The site on this helix-turn-helix domain-containing protein from Thomasclavelia posed a problem of mixed chemistry. A helix presented lysines and acidic residues interspersed with leucines, and the neighbouring loops added further nonpolar side chains. A nanobody (VHH) had to cover the greasy portions without stranding the charges among them.

Target sequence: MTINDRFKLIRKELGLSQETFGSRIGITNSAVSKIEKGENKVTESLIKLLRSEYKVDPFWLETGIGDDKFTAIPETIIDSLVDEYKLDDYDRFIIEAYVEAPPEQQKAIKDFLLTLAEKAKKKSGG

Starting nanobody: QVQLQESGGGLVQAGGSLRLSCAASGSDISTAPAGWYRQAPGKQREFVAISSGGETDYAGSVKGRFTISRDNAKNTVYLQMNSLEPEDTAVYYCNVYKDRRRYWGQGTQVTVSA

Predicted complex (target, then binder):
């Protein structure tokens, strides 16, 4: 696959039209079409926008190497949470693990926390 | 939310056919992008086929031999594999993108003997 093929695959995996896909990275549907046909290059500026707007791993986009073309959570978001709320390393790990966990595991954790909250409410109210 | 179960893999002679199934549960995937990927031993996972927004696309190495399709009533995505070659030997994975999350199945082994 070429970089242009990977560009097209990103759009299809996100389920977006050429118009919607292009609007978030500042190009027209015509420009998206030309890139997807191999007529125009995927510029370094577009690679940066694909990373910021769609969480596309630029190494994968440029080389095709890697199993995961999207990052699970951007490091800058985690860094901001850690800094703003003065979180420790265990807090950071918990956030990463929760976000990356399967939905059924996330639900199990939520259900357990709601149970604890209900028990705490009973104790204080009763 | 989405659980994917691949089936239909197995051992087949070169020139043969197999149909892989990817049954989804937990959520309706009829409008979600769904695709097939494969990983041969010692190689990276590679794209095979995708169905997204009423469009289909294929890796060049399988185009004309493989067909992706859906049965939305069964919440299932298929990969029809014809004219199989030994180079098609791999673990095949189903992938669905739903609600900003990617879901993978456990994989099904396809082995094509000469």
């Amino acid at each position: 696959m070429t970089i242009n093929d990977r560009f097209k695959l990103i759009r299809k995996e996100l389920g977006l039209s050429q118009e919607t896909f292009g609007s978030r990275i500042g190009i027209t549907n015509s420009a998206v079409s030309k890139i997807e046909k191999g007529e125009n290059k995927v510029t370094e500026s577009l690679i940066k926008l694909l990373r910021s707007e769609y969480k596309v791993d630029p190494f994968w986009l440029e080389t095709g190497i890697g199993d995961d073309k999207f990052t699970a959570i951007p490091e800058t978001i985690i860094d901001s949470l850690v800094d703003e709320y003065k979180l420790d390393d265990y807090d950071r790990f918990i956030i990463e693990a929760y976000v990356e966990a399967p939905p059924e595991q996330q639900k199990a954790i939520k259900d357990f926390l709601l149970t604890l909250a209900e028990k705490a409410k009973k104790k204080s109210g009763g | 939310q989405v659980q994917l179960q691949e089936s239909g893999g197995g051992l087949v002679q070169a020139g043969g056919s197999l149909r892989l199934s990817c049954a989804a549960s937990g959520s309706d995937i009829s409008t979600a992008p769904a695709g097939w990927y494969r990983q041969a031993p010692g190689k990276q996972r590679e794209f095979v086929a995708i169905s997204s927004g009423g469009e289909t696309d294929y890796a060049g190495s399988v185009k004309g031999r493989f067909t992706i399709s859906r049965d939305n009533a069964k919440n299932t995505v298929y990969l029809q594999m014809n004219s199989l070659e030994p180079e098609d030997t791999a673990v095949y994975y189903c992938n669905v993108y739903k609600d900003r999350r990617r879901y993978w199945g456990q994989g099904t082994q396809v082995t094509v003997s000469a």

All structures and binding effects here were computed estimates and would need confirming by experiment. Residues were numbered sequentially along each chain, not by an antibody scheme.

In the starting design, the first baseline, the nanobody's CDR2 gathered around target K12. Its P33 and framework Y37 met target E13, its framework F47 lay on target M1 and L9, and its CDR3 reached target L14 and F70.

## Mutant 1: R101->F

In the R101->F variant, predicted recognition of the target was intact. The CDR3 arginine had only grazed target A101, P103 and Q106, whereas the phenylalanine rested against target A101 and P102. Those nonpolar residues suited a ring, but the contact was probably too peripheral to matter. The baseline was retained.

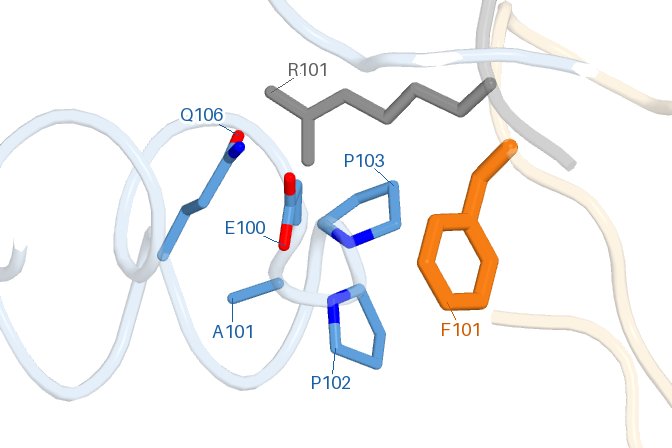
R101->F near target A101, P102, P103 and Q106, with the old side chain gray, the new one orange and target residues blue. The close-ups each come from a single predicted structure, whose polar contacts are dashed; the description keeps to bonds found in a majority of the models.

## Mutant 2: R101->N, Y103->R

With R101->N and Y103->R in place, the binder was predicted to match the baseline. Both CDR3 residues had merely brushed the target around its P103, and neither replacement made lasting contact. Binder E55 also lost its salt bridge to target R11, which suggested that none of these interactions contributed much. Neither mutation was kept.

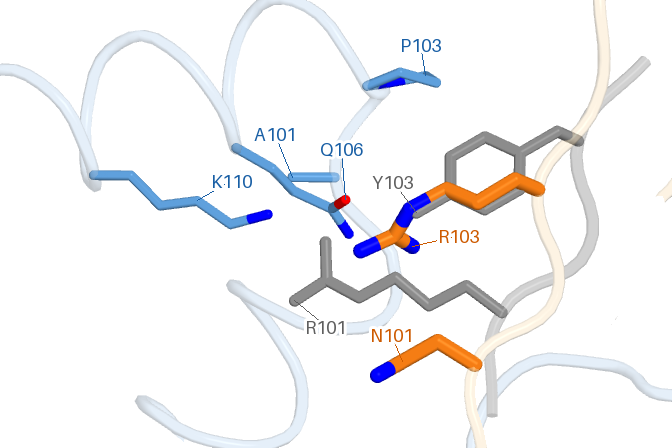
R101->N and Y103->R near target A101, P103, Q106 and K110.

## Mutant 3: Y97->D, Y103->W

Predicted affinity after Y97->D and Y103->W stood below that of the baseline, and both were dropped. In CDR3, Y97 had leaned on target L14, while Y103 hardly reached target P103. The mutant could not be placed reliably. An aspartate beside a leucine and near the acidic target E13 was a plausible liability, though the tryptophan could not be excluded.

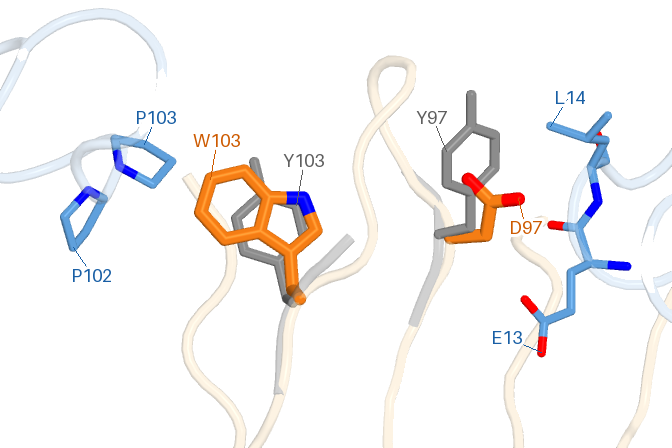
Y97->D and Y103->W, laid onto the baseline pose, with target E13, L14, P102 and P103.

## Mutant 4: P33->I, R101->I

Should the binder carry P33->I and R101->I, its affinity was expected to fall. P33 in CDR1 had sat against target E13, and no dependable binding geometry emerged for the mutant. Since binder position 101 had accepted both phenylalanine and asparagine, suspicion fell on the loss of proline, whose ring may have held CDR1 in shape. The pair was discarded.

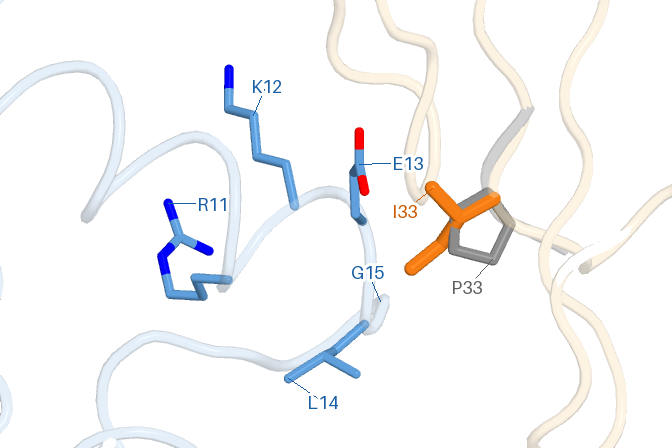
P33->I, laid onto the baseline pose, beside target R11 through G15.

## Mutant 5: D57->W, Y97->R

The D57->W, Y97->R form was predicted to grip the target more tightly and became the baseline. In CDR2, D57 had formed a salt bridge with target K12. The tryptophan instead lay across target D5, K8 and L9, where its broad ring could cover the leucine and the hydrocarbon stem of the lysine. R97 preserved the tyrosine's contact with target L14 and brought positive charge near target E13.

The binder also shifted: its Y37 settled against target E13 and its S52 gained a backbone hydrogen bond to target K12, while its I50 left target L9 and its E55 lost target R11. Neither mutation could be credited alone.

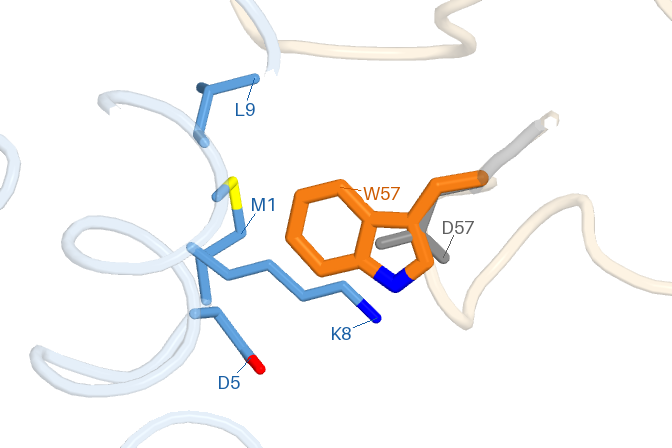
D57->W with target M1, D5, K8 and L9, the old binder laid onto the new pose.

## Mutant 6: I50->L, K98->R, R101->K

Combining I50->L, K98->R and R101->K was likely a major setback for predicted binding, and none was kept. I50 in CDR2 had nestled against target K12 and E13. In CDR3, K98 had no persistent partner, while R101 in this baseline paired with target D83, close to the like charge of target R92. The mutant's placement was uncertain. Each swap conserved chemical class, so shape may have mattered, perhaps the altered branching at binder position 50.

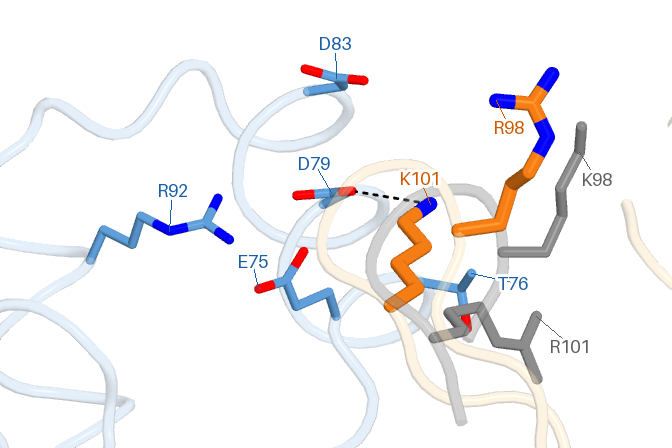
R101->K and K98->R with target E75, T76, D79, D83 and R92.

## Mutant 7: N95->S, R100->F, R101->N

In the N95->S, R100->F, R101->N variant, predicted recognition was better, and all three CDR3 mutations entered the baseline. R100 had only skimmed target I73, whereas F100 lay against target I77, a natural nonpolar pairing. S95 gave up a faint contact with target E13, and N101 shed both the bridge to target D83 and the proximity to target R92.

The pose moved again. Framework R45 gained a salt bridge to target D68, and binder R97 pressed against target E13 and hydrogen-bonded to its backbone. The gain may have owed as much to this reseating as to any one side chain.

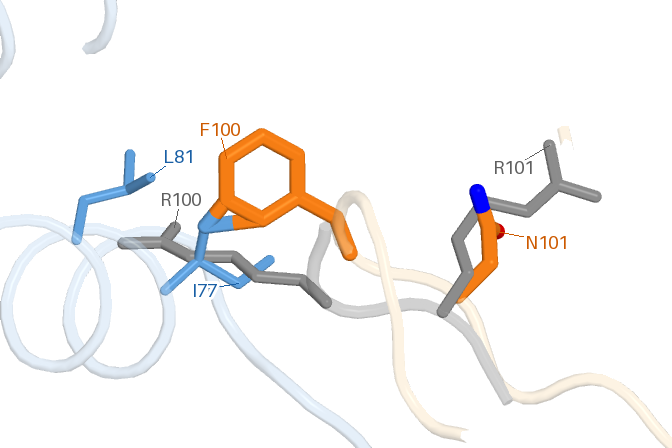
R100->F and R101->N with target I77 and L81, the old binder laid onto the new pose.

## Mutant 8: G53->A, E55->L, R97->D

With G53->A, E55->L and R97->D in place, the binder was predicted to underperform the baseline badly, and the set was rejected. In CDR2, G53 had grazed target K12 and E55 had paired with its charge. R97 had formed a salt bridge with target E13 while lying against target L14 and F70. No credible complex emerged. Plausibly, leucine deprived the lysine of its partner and aspartate repelled the glutamate, but the effects were inseparable.

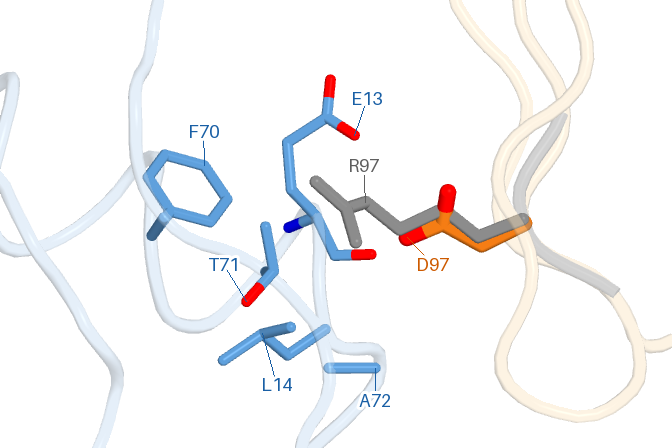
R97->D, laid onto the baseline pose, with target E13, L14, F70, T71 and A72.

## Mutant 9: F100->Y

Predicted affinity after F100->Y stood above that of the baseline, and the mutation was carried forward. The CDR3 phenylalanine had touched target I77, whereas the tyrosine spread along the target loop of A72, I73 and P74. Aromatic rings stack well against proline, and the hydroxyl may have suited a partly exposed position, although no hydrogen bond from it was seen.

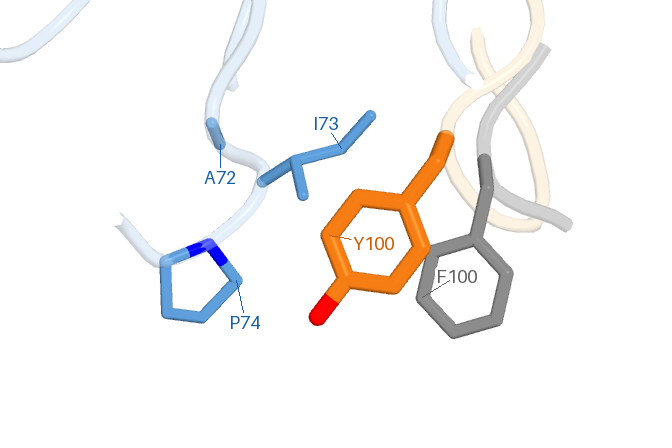
F100->Y with target A72, I73 and P74, the old binder laid onto the new pose.

## Mutant 10: S52->A, W57->F

Should the binder carry S52->A and W57->F, its affinity was expected to fall sharply. In CDR2, S52 had hydrogen-bonded to the backbone of target K12, and W57 had covered target D5, K8 and L9. The mutant lacked a well-defined position on the target. Losing the hydroxyl, shrinking the ring, or both could have loosened the hold on the helix. The baseline stood.

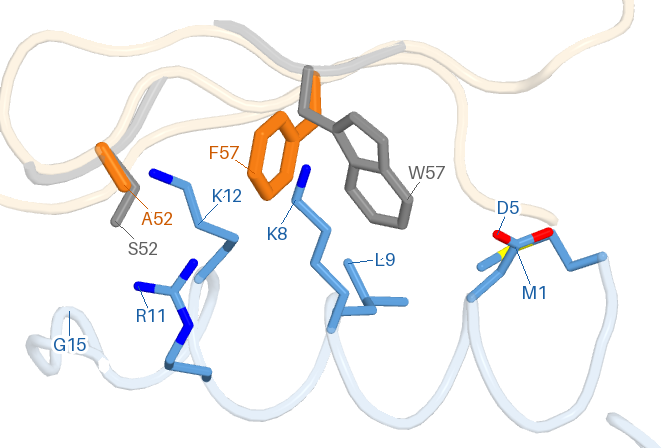
W57->F and S52->A, laid onto the baseline pose, with target M1, D5, K8, L9 and K12.

## Mutant 11: P33->Y, S52->N, N101->I

The P33->Y, S52->N, N101->I form was predicted to grip the target far less tightly and was set aside. Binder P33 and S52 had fitted against target E13 and K12, respectively, while binder N101 scarcely met target A101. With no trustworthy model of the complex, crowding of the helix by the larger residues at 33 and 52 remained only a conjecture.

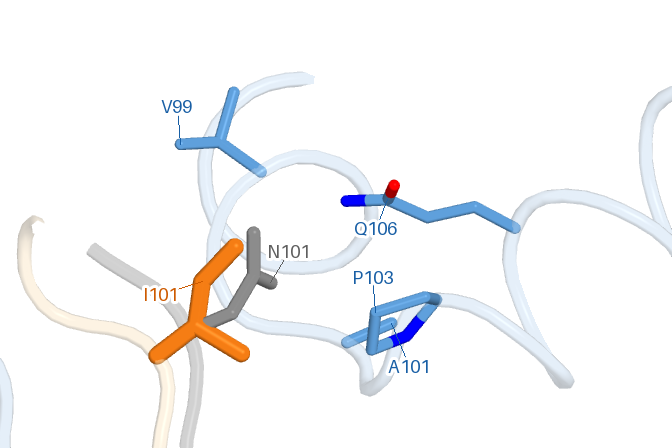
N101->I, laid onto the baseline pose, near target V99, A101, P103 and Q106.

## Mutant 12: R97->E, Y100->E, Y103->T

Together, R97->E, Y100->E and Y103->T were likely a severe setback for predicted binding, and none was adopted. R97 had hydrogen-bonded to the backbones of target E13 and F70, Y100 had covered the target's A72 to P74 loop, and binder Y103 had no regular partner. The mutant's orientation was unresolved. Glutamates seemed ill suited both to the acidic surroundings of target E13 and to that nonpolar loop.

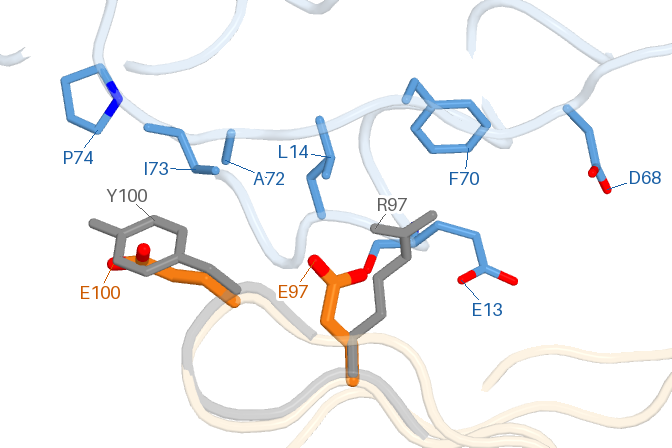
R97->E and Y100->E, laid onto the baseline pose, with target E13, L14, D68, F70, A72, I73 and P74.

## Mutant 13: Y100->L

In the Y100->L variant, predicted recognition was poorer, so the tyrosine stayed. Leucine kept contact with target I73 but lost target A72 and P74. Hydrophobicity alone appeared insufficient at this CDR3 position, where the longer, flatter tyrosine spanned more of the loop.

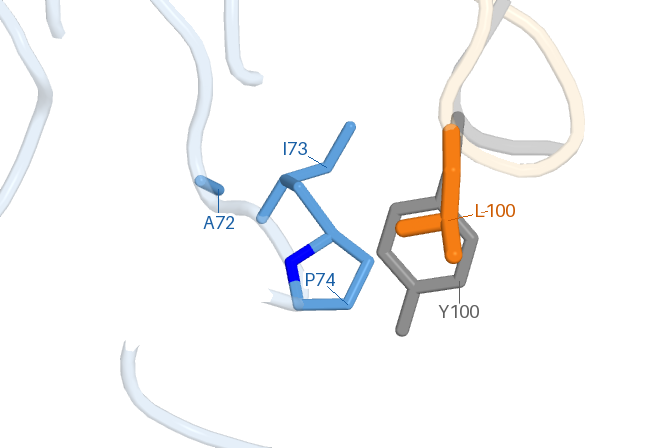
Y100->L with target A72, I73 and P74.

## Mutant 14: R102->N

With R102->N in place, the binder was predicted to fall far short of the baseline, which was retained. The CDR3 arginine had bridged target E13 and D68, but the short, neutral asparagine only brushed target E13 and F70. Binder R45 also lost target D68, and hydrogen bonds from binder S52 to target K12 and binder R97 to target E13 disappeared. New contacts between binder Y37 and target K69 did not compensate. The arginine thus seemed to steady the wider interface.

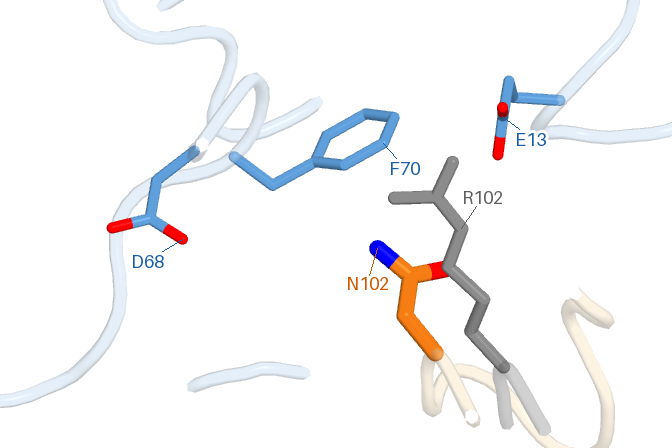
R102->N with target E13, D68 and F70.

## Mutant 15: W57->I, R97->N

Predicted affinity after W57->I and R97->N stood far below that of the baseline, and both were rejected. Isoleucine touched target K8 and K12 but left target D5 and L9. Asparagine still hydrogen-bonded to the backbone of target E13, yet lost the salt bridge and the contacts with target L14 and F70. The binder shifted, its E55 finding target K8 while framework Q44 and R45 released target G64, I65 and D68. Both replacements were probably too small, though their shares were unknown.

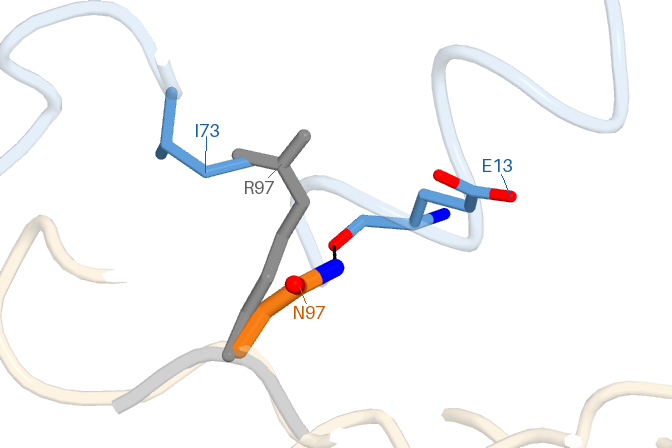
R97->N with target E13 and I73, the old binder laid onto the new pose.

## Mutant 16: Y100->K, N101->R, R102->S

Should the binder carry Y100->K, N101->R and R102->S, its affinity was expected to fall. Binder K100 abandoned the tyrosine's loop contacts, binder S102 lost the bridges to target E13 and D68, and framework R45 again released target D68. Binder R101 hydrogen-bonded to the backbone of target E100 and rested on target P102. That may have made the loss milder than with R102->N, but the contacts did not settle the point. The baseline was unchanged.

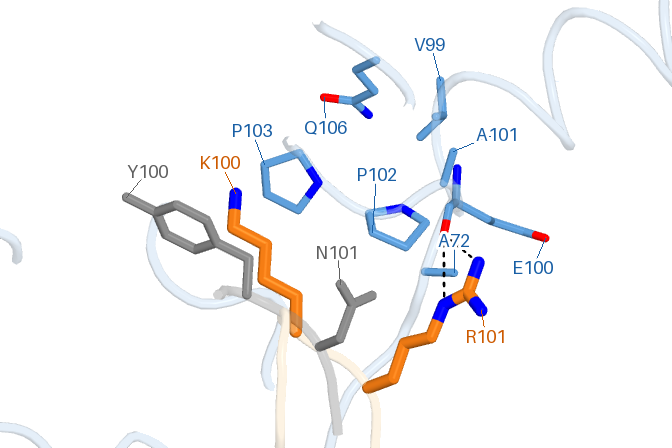
N101->R and Y100->K with target A72, V99, E100, A101, P102, P103 and Q106.

## Final design and site preferences

The best design was mutant 9, carrying D57->W, N95->S, Y97->R, R100->Y and R101->N. It was predicted to bind far better than the starting nanobody, with a confidently modelled interface.

Final sequence: QVQLQESGGGLVQAGGSLRLSCAASGSDISTAPAGWYRQAPGKQREFVAISSGGETWYAGSVKGRFTISRDNAKNTVYLQMNSLEPEDTAVYYCSVRKDYNRYWGQGTQVTVSA

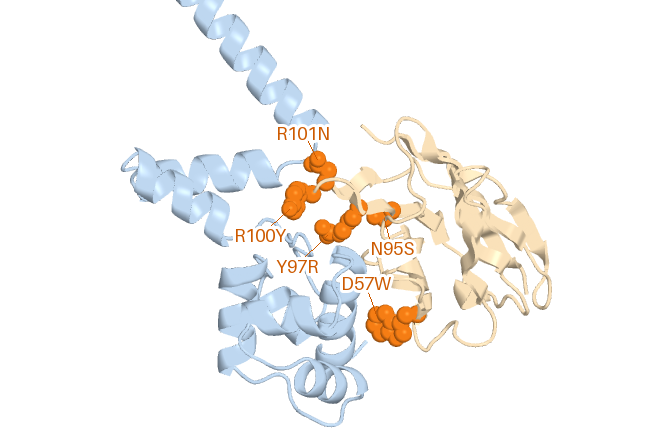
The whole final complex, with the target pale blue, the binder pale orange and side chains that differ from the start as orange spheres.

The predictions favored a binder that clasped the target helix at K12 and E13 while reaching the adjoining loops. Single mutations gave the clearest support for arginine at binder 102, between target E13 and D68, and tyrosine at binder 100, along target A72 to P74. Combined mutations pointed to tryptophan at binder 57, over target D5, K8 and L9, and arginine at binder 97, pairing with target E13 while covering target L14 and F70.

Around these, the models retained binder P33 and I50 for close fit, S52 for hydrogen bonding and E55 opposite target K12. Framework Y37, Q44, R45 and F47 also contacted the target, but were never varied. Binder position 101 appeared comparatively tolerant early on. The predictions argued against removing the charge at binder 102 or the ring at 100 and, less directly, against acids at 97, smaller residues at 57 and replacement of P33 or S52.